Side-chain changes in a minibinder against a DUF4873 protein

The surface covered by the binder consisted of strands and neighbouring loops, with acidic and basic side chains interspersed among nonpolar ones. It belonged to a DUF4873 domain-containing protein from Actinomycetes, and the sequence used may represent a single domain. All structures and binding effects here were computed, so experiments might tell a different story.

Target sequence: MSDDDEGYRGPAELVVDGETLAVEVLLDARHEPFDGRMHWSGRVLAHPRLTELLGTGGGRAEVRTPGHSAVGALSEPDPWDRFRITGTGPPPFPLDDPPPPASD

Starting minibinder, 93 residues: SVEELLRFLKDFRKELPPDEPIEVVPKEYSYGVSVSFRLKGIRYVIMIDTPFMYLFSKKRAGEKEPEDFLVPRNDEGLRKIRRRILRYLRENQ

Each variant was built from and compared with the best design so far, called the baseline. Substitutions were always in the binder.

1. F52→V shortened a loop residue that only grazed target R30 and E32. Predicted affinity was essentially unchanged, and the baseline stayed. Valine made no persistent contact, suggesting that the ring had contributed little at this stage.

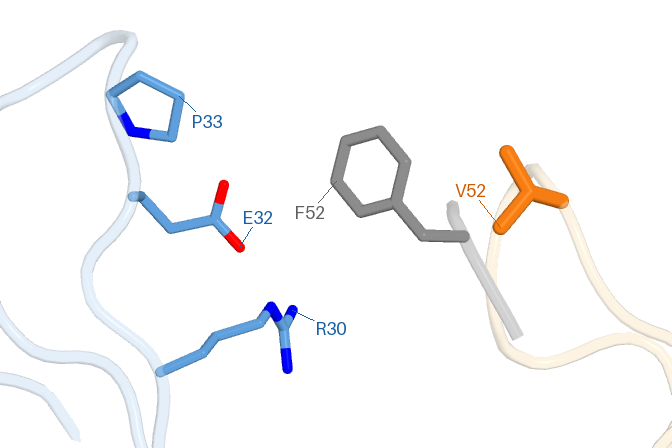
F52→V beside target R30, E32 and P33, with the old side chain gray, the new one orange and target residues blue. These views use one predicted model apiece and draw its polar contacts as dashes; the description keeps to bonds found in a majority of the models.

2. D49→Y replaced a strand 3 aspartate that formed salt bridges with target R43 and R84, and also met R84 through packing and a backbone hydrogen bond. The variant ranked lower and was dropped. It could not be placed reliably on the target, plausibly because a bulky neutral ring suited the arginine pair less than a compact acid.

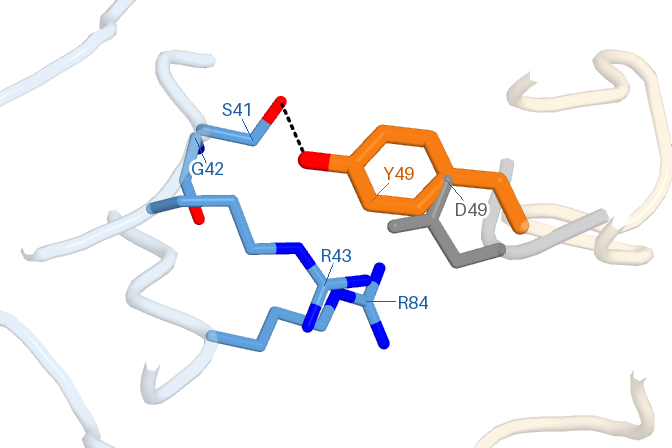
D49→Y with target S41, G42, R43 and R84.

3. L70→F altered a strand 5 residue with no lasting target contact. The predicted effect was positive, and this became the baseline. F70 packed against target L26 and D28, while binder Y29 picked up target D78. The larger hydrophobic side chain probably reached surface that leucine had left uncovered.

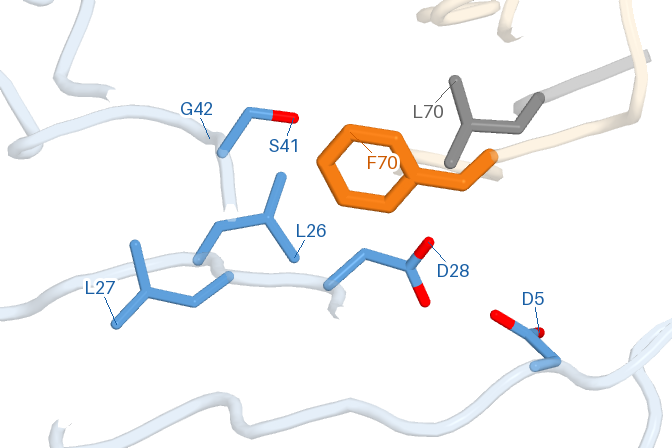
L70→F with target residues including L26, L27 and D28.

4. S30→K changed a loop serine that hydrogen-bonded to target E76 through both backbone and side chain. The ranking held level, so serine stayed. Lysine preserved the backbone bond but formed no salt bridge, implying that the side chain mattered little here.

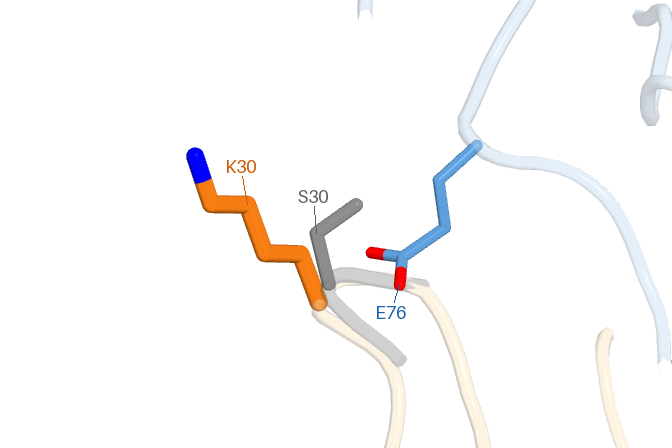
S30→K beside target E76.

5. V45→I enlarged a strand 3 residue lying against target P79 and W80. The modelled interaction was about as strong as before, and valine was retained. Isoleucine touched the same partners, while binder M47 lost target D78; the extra carbon apparently offered no net benefit.

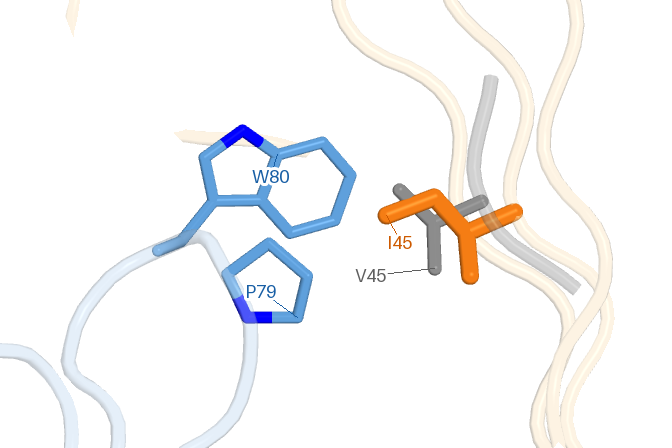
V45→I against target P79 and W80.

6. R43→Y and F70→D came together. Binder R43, on strand 3, had rested on target W80, and F70 on target L26 and D28. Predicted affinity was far lower, and the pair was rejected. No dependable pose emerged. An aspartate facing a leucine and another acid would be unfavorable, though the two substitutions could not be judged separately.

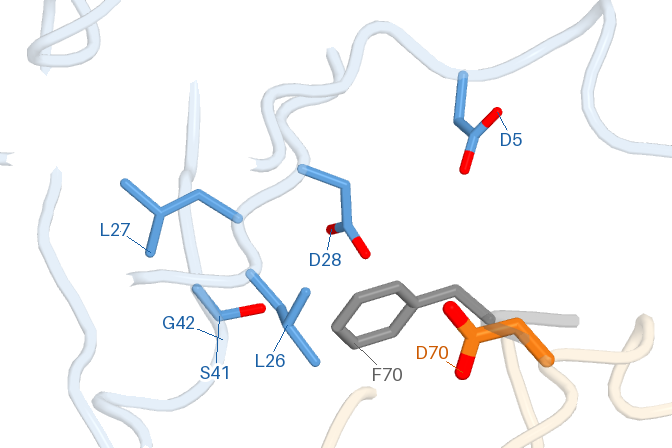
F70→D with target residues including L26, L27 and D28.

7. Y31→E was combined with R83→S. Binder Y31, in a loop, had packed against target S75, E76 and R84, whereas R83 in helix 2 had no regular partner on the target. The combination was predicted to impair binding and was discarded. E31 formed a salt bridge with target R84, but the ring's packing disappeared, as did contacts from binder Y29 to target D78 and binder V45 to target P79. The charge pair may have been poor compensation, although R83→S could also have contributed.

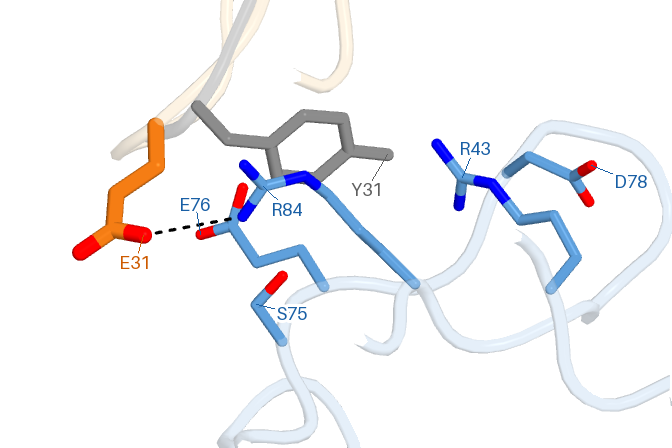
Y31→E among target R43, S75, E76, D78 and R84.

8. L55→Q and R84→N changed a strand 4 leucine that leaned on target R43 and a helix 2 arginine without sustained target contact. The modelled interaction got weaker, and neither was kept. Q55 only brushed target R43 and N84 stayed out of contact, though binder Y31 and S57 gained hydrogen bonds to target R43 and W80, respectively. Lost nonpolar packing was one possible cause, a change in the helix another.

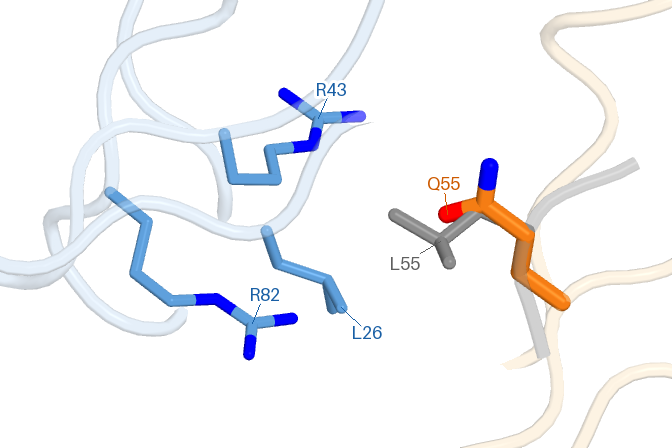
L55→Q near target L26, R43 and R82.

9. Y29→L and S57→G trimmed a strand 1 tyrosine covering target E76, D78 and P79, and a strand 4 serine touching target W80. The predicted effect was neutral, leaving the baseline in place. Of those partners L29 kept only E76, and G57 scarcely reached W80, so the lost contacts seemed dispensable.

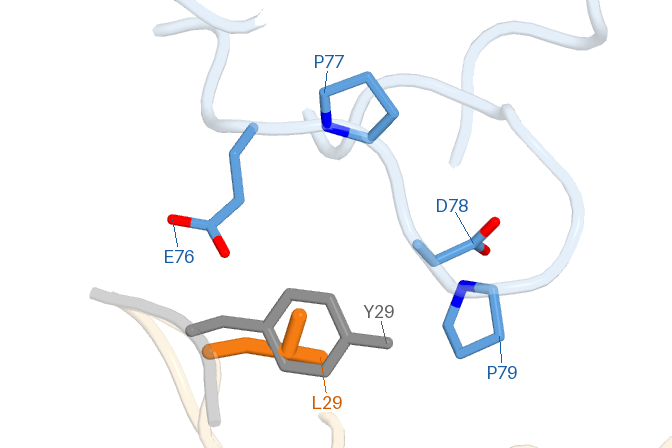
Y29→L alongside target E76, P77, D78 and P79.

10. R43→N shortened the binder arginine resting on target W80. This variant ranked alongside the baseline and was not adopted. Asparagine hardly met W80, and several nearby contacts with target D78 and P79 lapsed, while binder P66 gained target R82. Arginine thus appeared unnecessary here, pointing toward F70→D in variant 6 without clearing the tyrosine.

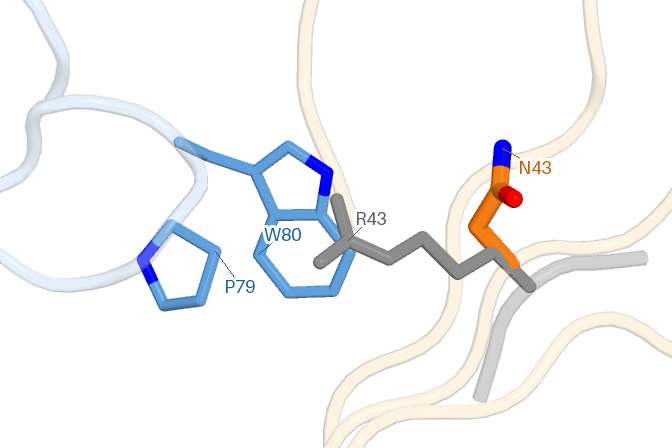
R43→N near target P79 and W80.

11. R84→V revisited, on its own, the binder's helix 2 arginine that lacked a stable target contact. The predicted effect was negative, so arginine stayed. Valine made no contact either, and binder F52 lost its packing on target E32. The contacts did not really explain the result; an indirect effect on the binder's fold was possible, here and in variant 8.

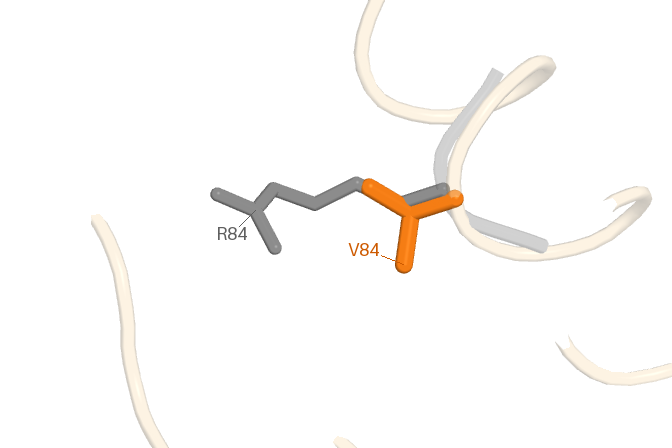
R84→V in the binder, with the old binder laid onto the new pose and no target residue close enough to draw.

12. Y31→W enlarged the loop aromatic lying on target S75, E76 and R84. Predicted affinity was higher, and the variant became the baseline. W31 packed against target S75, D78 and R84 and hydrogen-bonded to the backbone of E76. Binder S34 also reached target P79, and binder S57 hydrogen-bonded to target W80. The indole probably helped by combining a broad face with a hydrogen-bond donor, neither of which glutamate offered.

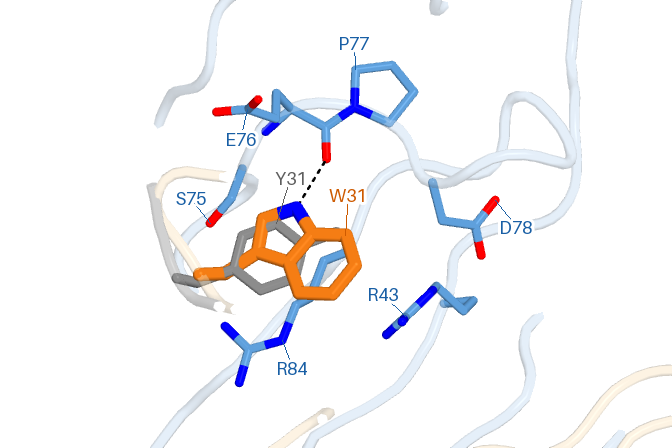
Y31→W with target residues including S75, E76, D78 and R84.

13. E28→D and D49→E shortened one acid and lengthened another. Binder E28, on strand 1, had skimmed target E76, while D49 paired with target R43 and R84. The variant ranked far lower and was abandoned. D28 had no consistent contact, yet E49 kept the salt bridges and backbone hydrogen bond. Binder F52 lost target E32, and binder L55 lost target R43. The longer acid may have displaced the surrounding packing, but E28→D could not be excluded.

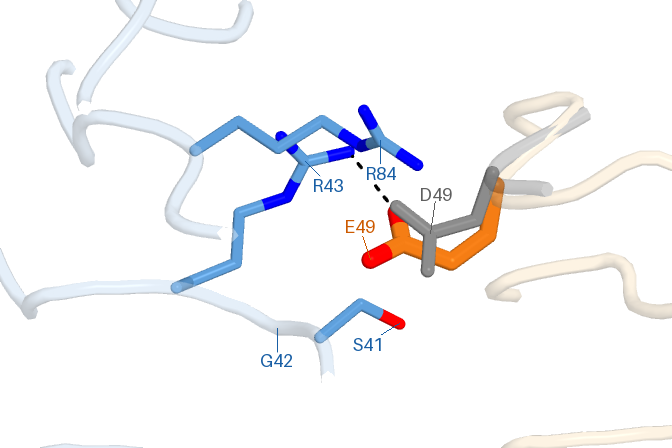
D49→E with target S41, G42, R43 and R84.

14. M47→F and P72→S changed a strand 3 methionine touching target D78 and a strand 5 proline with no settled contact. Together they were predicted to improve binding, and both entered the baseline. F47 spread across target D78, P79 and W80, while S72 just grazed target R30. Binder F70 extended to target L27 and G42, although binder Y29 and W31 gave up target D78. Ring packing against proline and tryptophan was an attractive explanation, but neither substitution was tested alone.

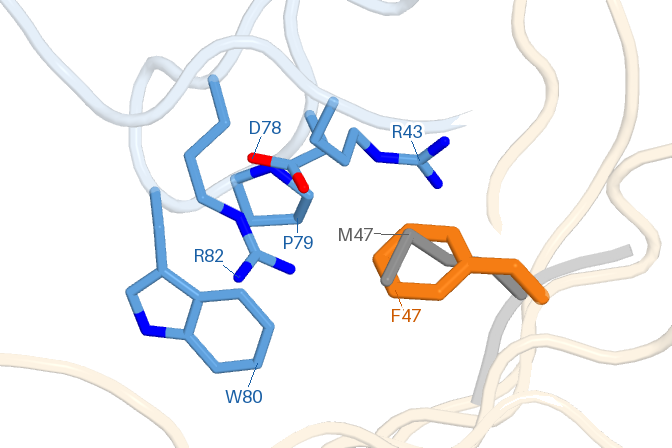
M47→F with target residues including D78, P79 and W80.

15. F47→S removed the ring lying across target D78, P79 and W80. The modelled interaction got much weaker, so phenylalanine stayed. Serine made only glancing contact with target R43, and binder L55 lost target L26. This position evidently needed nonpolar bulk, which methionine and phenylalanine both supplied.

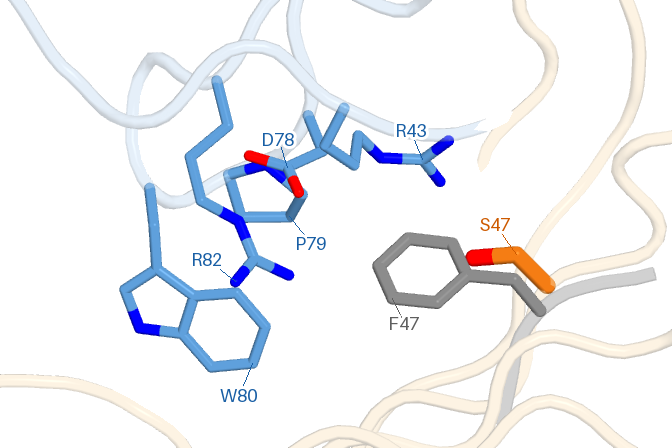
F47→S among target R43, D78, P79, W80 and R82.

16. D49→W replaced the aspartate, which by then had a salt bridge to target R43 and a backbone hydrogen bond to target R84. The predicted effect was strongly negative, and the baseline stood. W49 kept the backbone bond, hydrogen-bonded to target S41 and packed against S41, G42, R43 and R84. However, the salt bridge vanished, and binder W31 lost target S75 and its bond to the E76 backbone. The added packing apparently could not repay the missing charge and disturbed neighbours.

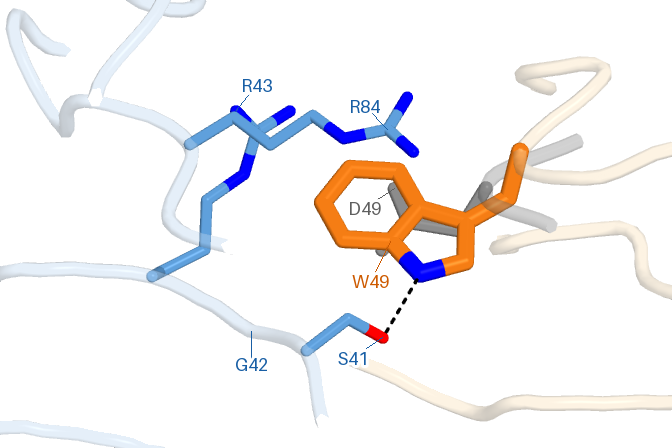
D49→W against target S41, G42, R43 and R84.

17. V71→A reduced a strand 5 residue in marginal contact with target R30. Predicted affinity stayed about the same, and valine remained. Alanine was equally peripheral, which probably explained the tolerance; new contacts from binder S57 to target R82 and binder F69 to target D3 brought no evident gain.

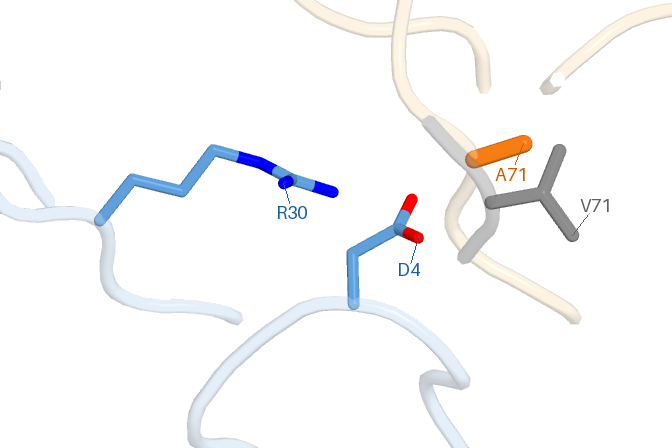
V71→A near target D4 and R30.

18. L55→R exchanged the leucine packed against target L26 and R43 for a long, basic side chain. It was predicted to impair binding severely and was rejected. No convincing pose was found. A positive charge near target R43 and R82 would be poorly accommodated, and both this result and the glutamine variant were consistent with a preference for nonpolar packing.

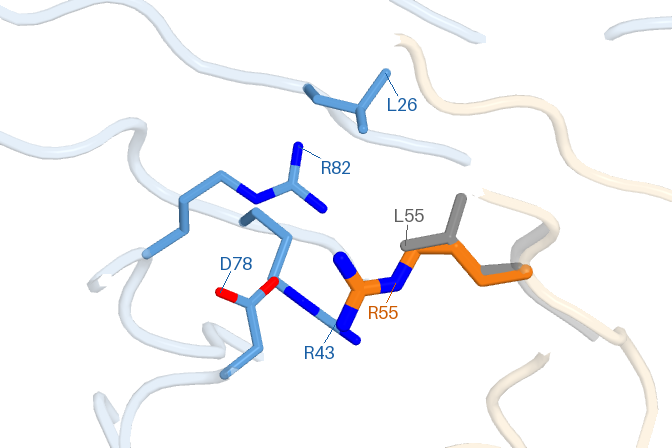
L55→R, with the variant laid onto the earlier design's pose, near target L26, R43, D78 and R82.

19. D49→Y was repeated in the current baseline, where aspartate bound target R43 by a salt bridge and target R84 by a backbone hydrogen bond. The variant ranked far lower, and D49 stayed. Again the pose was unresolved, suggesting that the improvements elsewhere had not removed the need for a small acid here.

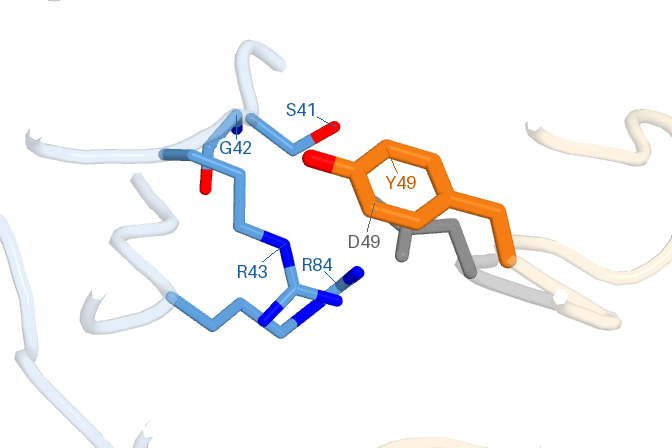
D49→Y with target S41, G42, R43 and R84.

The best design overall was variant 14, carrying L70→F, Y31→W, M47→F and P72→S. It ranked far higher than the starting design, and its interface was predicted with confidence.

Final sequence: SVEELLRFLKDFRKELPPDEPIEVVPKEYSWGVSVSFRLKGIRYVIFIDTPFMYLFSKKRAGEKEPEDFFVSRNDEGLRKIRRRILRYLRENQ

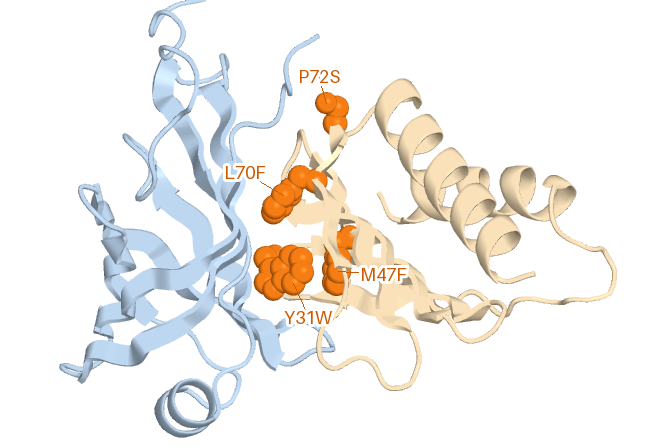
The whole final complex, with the target pale blue, the binder pale orange and side chains that differ from the start as orange spheres.

For this target, the predictions favored aromatic packing around a short acidic anchor. That anchor was binder D49, paired with target R43 and hydrogen-bonded through its backbone to target R84. Around it they favored tryptophan at binder position 31 against target S75, E76 and R84, a large hydrophobic residue such as phenylalanine at 47 over target D78, P79 and W80, and phenylalanine at 70 along target L26 to D28. Leucine suited position 55, against target L26 and R43. Binder D68 formed salt bridges with target R9 and R82 but was never varied.

The predictions argued against aromatics at binder position 49, serine at 47, arginine at 55 and replacing the binder's own R84, despite its lack of direct contact. Acids at 31 or 70, glutamine at 55 and glutamate at 49 also looked unfavorable, though each was seen only alongside another substitution. Binder positions 29, 30, 43, 45, 52, 57 and 71 each tolerated a change without predicted gain. More contacts did not by themselves mean higher predicted affinity: larger rings were favored where they extended packing, and disfavored where they displaced the anchoring acid.